The target was a protein from Bacillales that contains a (2Fe-2S) ferredoxin domain; the sequence used may be just one domain of it.

Target sequence: MDLEGRSDHFLMCHGKSCTRKGAEAVTNVIRETLAERDPAKTVHTTKTWCNGQCKHGPIVILYPKGTWYRSLTPILAKQLVLATLQQQPFFNHRFYRYTKGRFQKENDPKEG

The binder was a nanobody of 112 residues, numbered here sequentially along the chain and not by an antibody scheme.

Starting design: EVQLVESGGGLVQAGGSLRLSCVASGISFSLFSMAWYRQPPGNERDWVATILDDKTYLADSVKGRFTVSRDNAKNTLYLQMNSLEPEDTATYYCWDELRNIWGQGTLVTVSS

Backbone model:
């Protein structure tokens, strides 16, 4: 596996709590969407163990940008992949962002 | 008002089968992204199965025993549960992702 052609990397939590909350569905949607929409293979994916945020799972981290997403669902995961392939920011369920050399927590949006 | 109503729960012996239904009422629409979750007594709600468009995903613990399906003409989501074991005892909930709506749940009790 060669990283030089990659622009983005999804780190998808498969710790016990994230798995119980549906991480497998989220991962499958991410990988299937990439298989369909990323023929140049610009985005890499890796399953990881616990990252300390599993109570907010399913967790996906967008590397190297350093953006963390919480409580992902199949639809949100697909939207995240599509936004990433278009080099657009994705704001729904964003939990942390990395800017100016540090992580900053997002304000908690009101969900309807 | 949109509501989801689960039915089909009950008491069943280990090795038996049940079919759960989740009927959406108050609207006429396609059930694009739907899921089944279950909450065992004294535990958190666990993901069981998802249907997204025409694709299905199942938790490892239920693969080979459960099947999820959808009938859009009847606004109904189904969960076919075979080879039931005592560990499947839980309240089963359906979830509509687009609307973030949960049903009230249907209790499944599997006796040995």

The site had two parts: a mostly helical stretch of the target from T19 to E32, and a patch where loop residue T73 led into a helix beginning with P74 and I75. At the start, the binder's framework residues D46, W47 and K63 met the first stretch around R20 and E24, while CDR2 lay farther along it. CDR1 and CDR3 gathered around the second patch.

Every structure and effect described here was computed, and none was measured. Each round altered the best design so far, called the reference, and was judged against it.

## Round 1: N100T

N100T, in the binder's CDR3, was predicted to be harmless, ranking about level with the starting design. Neither asparagine nor threonine kept a steady contact with the target, so this exchange of small polar residues had little to gain or lose. The starting design remained the reference.

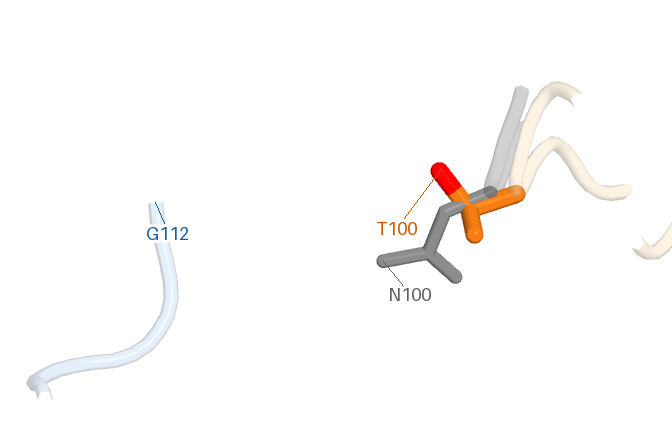
N100T near target G112, with the old side chain in gray, the new one in orange and target residues in blue. Each close-up shows one of several predicted models, with close polar atoms joined by dashes; the description keeps to bonds found in a majority of the models.

## Round 2: Y57E

The CDR2 change Y57E was predicted to destabilize the complex severely and was dropped. The tyrosine had rested against target A25, N28, V29 and E32 and hydrogen-bonded to E32. The variant could not be placed reliably on the target, so its contacts were unknown. Glutamate probably suffered both from lacking a broad ring and from bringing negative charge toward E32.

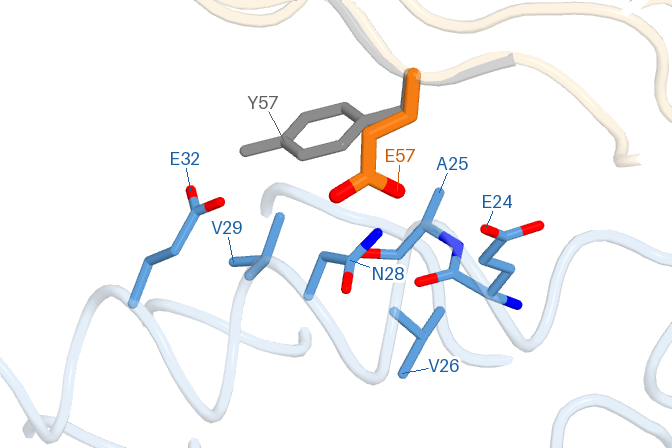
Y57E laid onto the reference pose, with target E24, A25, N28, V29 and E32.

## Round 3: K55R and E97D

With K55R in CDR2 and E97D in CDR3, the design ranked better. The lysine had only grazed target E32, whereas arginine, with its broad, positively charged tip, lay against it and formed a salt bridge. The shorter aspartate kept the glutamate's hydrogen bonds to target T73 and the backbone of I75, and still touched I75. This round could not divide the credit, and both changes entered the reference.

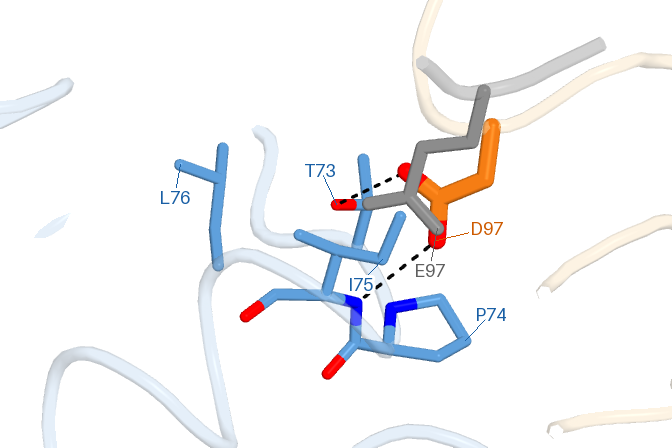
E97D beside target T73, P74, I75 and L76.

## Round 4: Y57F

Y57F was predicted to bind far worse and was not kept. In this reference, the binder's tyrosine touched target N28 and E32 and hydrogen-bonded to E32. Phenylalanine removes only the hydroxyl, yet no trustworthy pose emerged. That suggested the hydrogen bond mattered to the interface as it then stood.

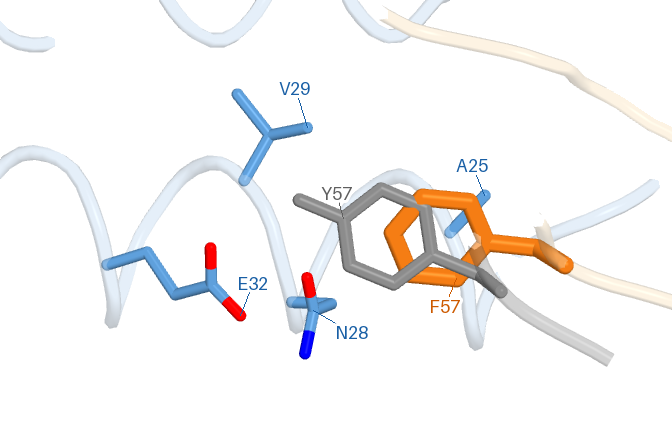
Y57F with target A25, N28, V29 and E32.

## Round 5: D97Y

Introducing D97Y into CDR3 was predicted to be very harmful, and the reference stood. The aspartate had hydrogen-bonded to target T73 and the I75 backbone, while the tyrosine variant found no dependable pose. A small carboxylate suits the start of a helix, where backbone NH groups lack partners, and a bulky ring probably could not fill that role.

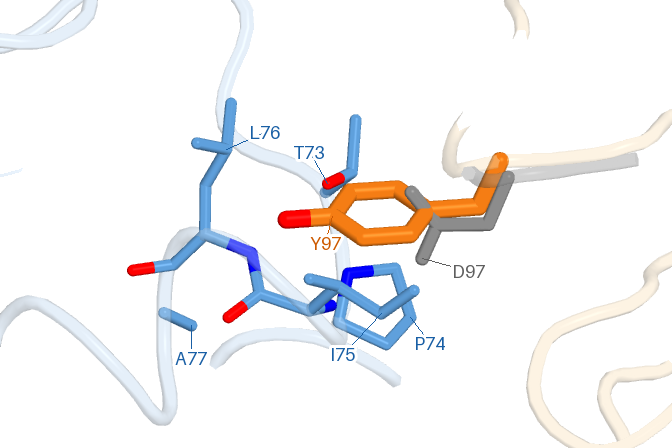
D97Y superimposed on the reference pose, near target T73, P74, I75 and L76.

## Round 6: D97F

D97F ranked far worse and was discarded. Again the variant's position on the target was uncertain. Phenylalanine might seem a good neighbor for the hydrophobic target I75, but its side chain cannot make either of the aspartate's hydrogen bonds, and those bonds appeared to matter more than extra nonpolar surface.

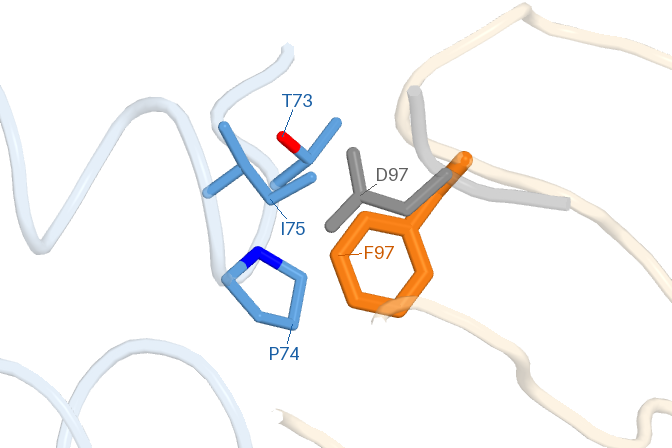
D97F placed on the reference pose, beside target T73, P74 and I75.

## Round 7: Y57D

For Y57D, the prediction was a strongly destabilized complex, so tyrosine stayed. No credible pose replaced the one in which the ring had met target N28 and E32. As with glutamate, the likely problems were lost surface coverage and an acid on a helix that already carried E24 and E32.

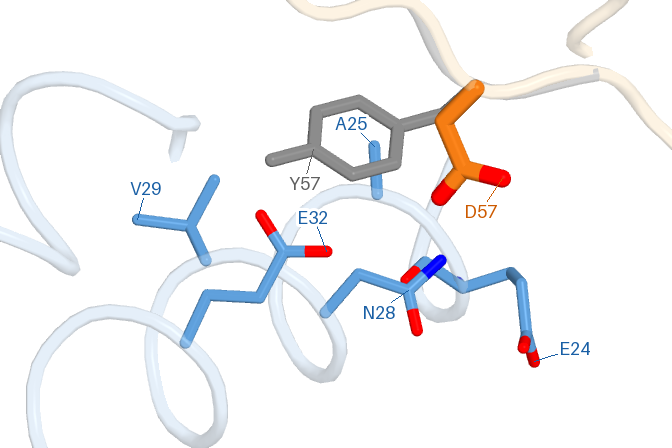
Y57D laid onto the reference pose, with target E24, A25, N28, V29 and E32.

## Round 8: Y57K and D97G

The pair Y57K and D97G was predicted to bind much worse, and neither was retained. It removed both the ring that met target N28 and E32 and the carboxylate that held T73 and I75, leaving no reliable pose. Lysine might in principle complement the acidic helix, but its effect could not be separated from that of the glycine.

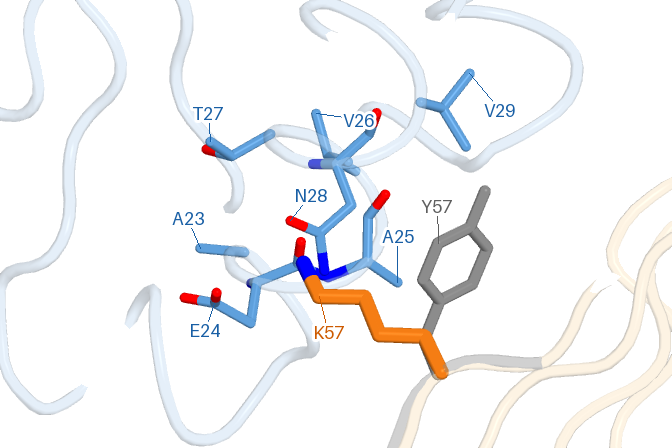
Y57K superimposed on the reference pose, along target residues A23 to V29.

## Round 9: F32Y

F32Y, in CDR1, was predicted to stabilize the complex and became part of the reference. The phenylalanine had leaned on target I75. Tyrosine preserved that contact and added a hydrogen bond to target K78. The gain plausibly came from placing a hydroxyl where the edge of a hydrophobic contact met a polar partner.

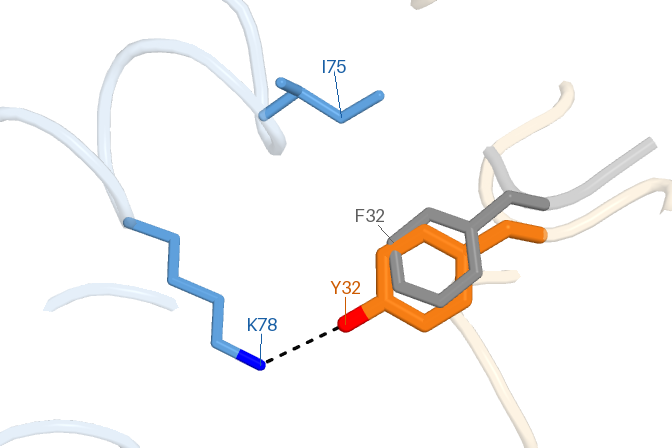
F32Y next to target I75 and K78.

## Round 10: L52F

The design carrying L52F in CDR2 ranked far better and took over as the reference. Leucine had been touching only target V29, while phenylalanine reached V29, P74, I75 and K78. The larger ring thus spanned both parts of the site, probably burying more nonpolar surface between them. An unfavorable approach of binder D60 to the similarly charged target E24 also disappeared, which may have contributed.

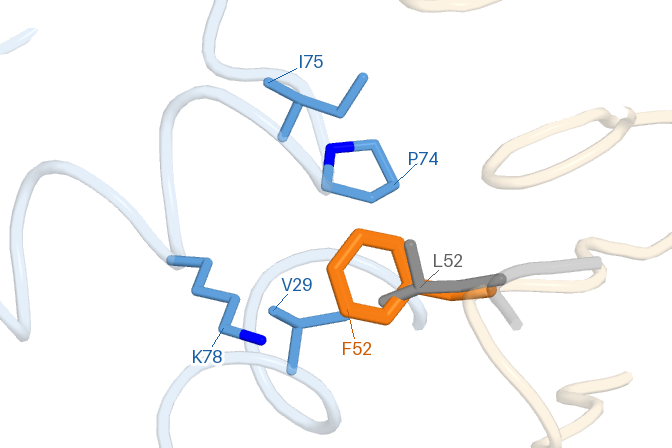
L52F among target V29, P74, I75 and K78.

## Round 11: F52D and D97A

Together, F52D and D97A were predicted to be highly harmful and were rejected. The variant had no convincing pose. Aspartate put a charge where the ring had covered target V29, P74, I75 and K78, and alanine could not hydrogen-bond to T73 or I75 through its side chain. Either loss could have been responsible.

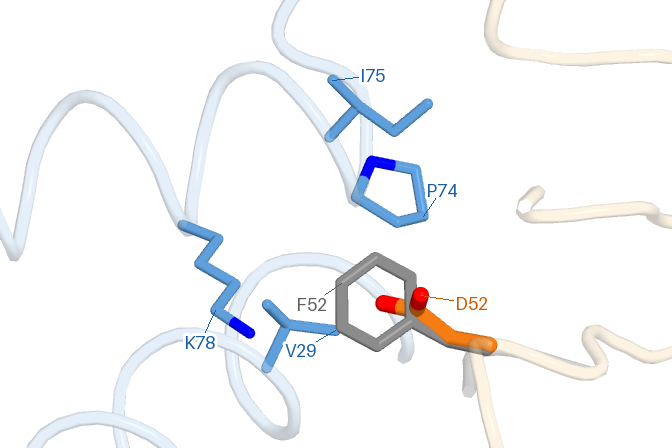
F52D placed on the reference pose, with target V29, P74, I75 and K78.

## Round 12: T50I and Y57L

Combining T50I and Y57L in CDR2 gave a design that ranked far worse, leaving the reference intact. Isoleucine kept the threonine's contact with target A25 and added P74. Leucine touched target E24, A25 and N28, where tyrosine had covered A25, N28 and V29. Meanwhile, the binder's F52 lost P74, I75 and K78. One or both changes seemed to have disturbed this neighbor, showing how a new local contact can come with larger losses elsewhere.

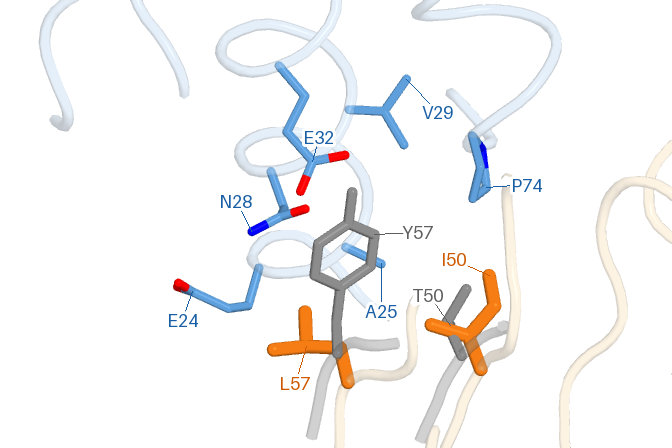
T50I and Y57L with target E24, A25, N28, V29, E32 and P74.

## Round 13: D97E

D97E, which restored the starting residue, was predicted to bind worse, so aspartate was kept. Both acids touched target T73 and I75 and made the same hydrogen bonds, and binder R55 even gained a salt bridge to target E36. The contacts therefore did not explain the decline. The longer chain may have fitted less comfortably; in any case, this single change showed a preference for aspartate in this background.

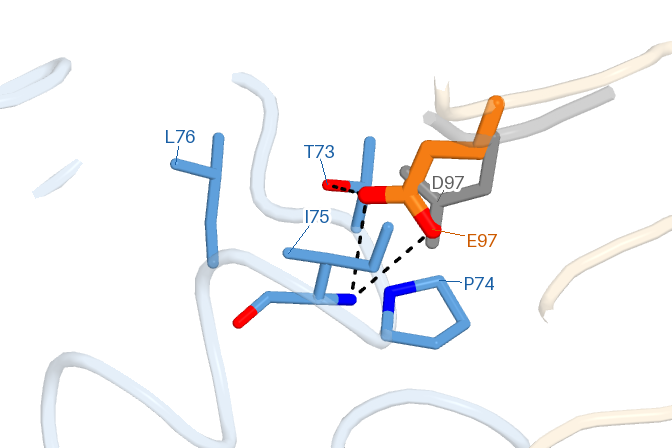
D97E beside target T73, P74, I75 and L76.

## Round 14: D53G

The CDR2 change D53G was predicted to destabilize the complex greatly and was set aside. The aspartate had no lasting contact with the target, yet the glycine variant could not be positioned with confidence. Contacts offered no explanation. Possibly glycine loosened the loop that presented the binder's F52 and R55.

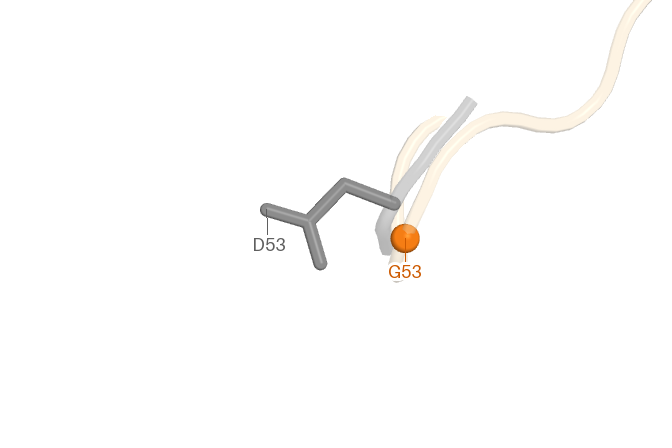
D53G laid onto the reference pose, with no target residue close enough to be drawn.

## Round 15: Y32G and Y57N

Y32G with Y57N ranked worse, and both tyrosines stayed in the reference. Glycine gave up the contact with target I75 and the hydrogen bond to K78. Asparagine still touched target A25 and N28 but no longer reached V29. Both smaller residues covered less of the target, although their separate costs were unknown.

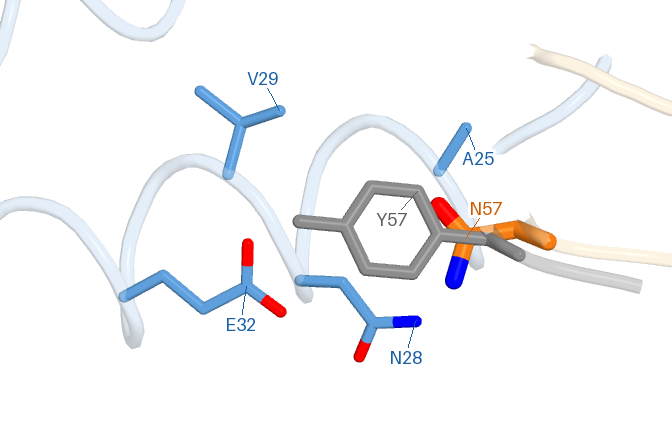
Y57N with target A25, N28, V29 and E32.

## Round 16: W95Y and D97I

Making W95Y and D97I together in CDR3 was predicted to be very harmful, and the pair was dropped. Tryptophan had lain against target T73 and P74, beside the aspartate's hydrogen bonds to T73 and I75. The variant yielded no dependable pose. Losing the carboxylate might have been enough, given the earlier rounds, so little could be concluded about tyrosine at position 95.

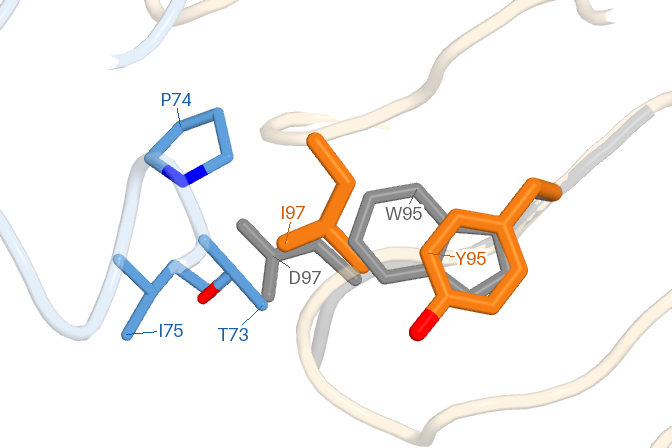
W95Y and D97I superimposed on the reference pose, near target T73, P74 and I75.

## Round 17: Y57F

Tried on the current reference, Y57F was predicted to be harmless, ranking about the same, and was not adopted. Phenylalanine kept the contacts with target A25, N28 and V29 and also touched E32. Unlike in round 4, the reference tyrosine had no hydrogen bond to E32 to lose, and Y32 and F52 may have made the interface more tolerant. The effect of a change evidently depended on the design around it.

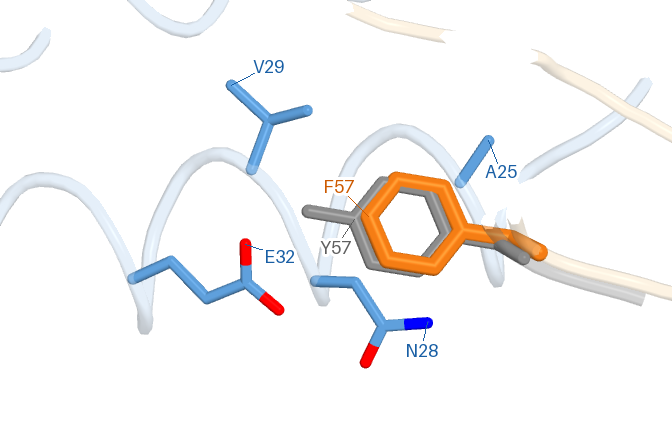
Y57F against target A25, N28, V29 and E32.

## Round 18: S30N

S30N, in CDR1, left the ranking essentially unchanged, and serine was retained. Neither residue made a persistent contact with the target, consistent with a position outside the interface.

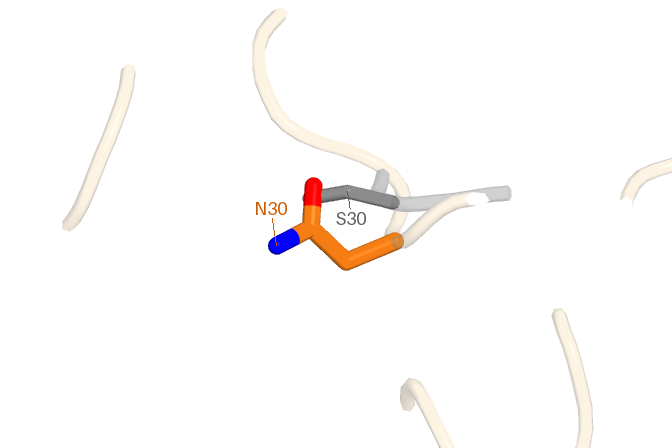
S30N, with no target residue near enough to be shown.

## What the predictions favor

The best design was the reference established in round 10. It carried F32Y, L52F, K55R and E97D, had a confidently modelled interface and was predicted to bind far better than the start.

Final design: EVQLVESGGGLVQAGGSLRLSCVASGISFSLYSMAWYRQPPGNERDWVATIFDDRTYLADSVKGRFTVSRDNAKNTLYLQMNSLEPEDTATYYCWDDLRNIWGQGTLVTVSS

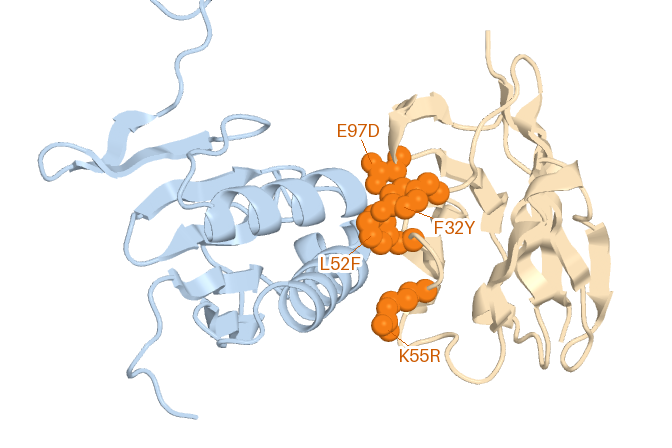
The whole final complex, with the target in pale blue, the binder in pale orange and side chains that differ from the start as orange spheres.

The predictions favored a binder that joined the two parts of the site with aromatic side chains. Phenylalanine at binder position 52 bridged target V29 and the P74, I75 and K78 patch, giving the largest improvement. Tyrosine at 32 covered I75 while hydrogen-bonding to K78. Position 57 did best with a ring over A25, N28 and V29: tyrosine served throughout, and phenylalanine matched it only in the later background.

Among the polar positions, 97 favored a short acid bonded to target T73 and the I75 backbone. Arginine at 55 paired with target E32, though its benefit was never isolated. In the final model, binder W95 and L98 also lay on the T73 to I75 patch, while framework residues Y37, D46 and W47 held target R20 and K21; none of these was tested alone.

The predictions argued against acids at 57, aromatic rings at 97 and glycine at 53, even though that position made no steady contact. Combinations that shrank the aromatic residues or removed the acid at 97 also ranked worse. Conservative changes at 30 and 100 offered no predicted gain.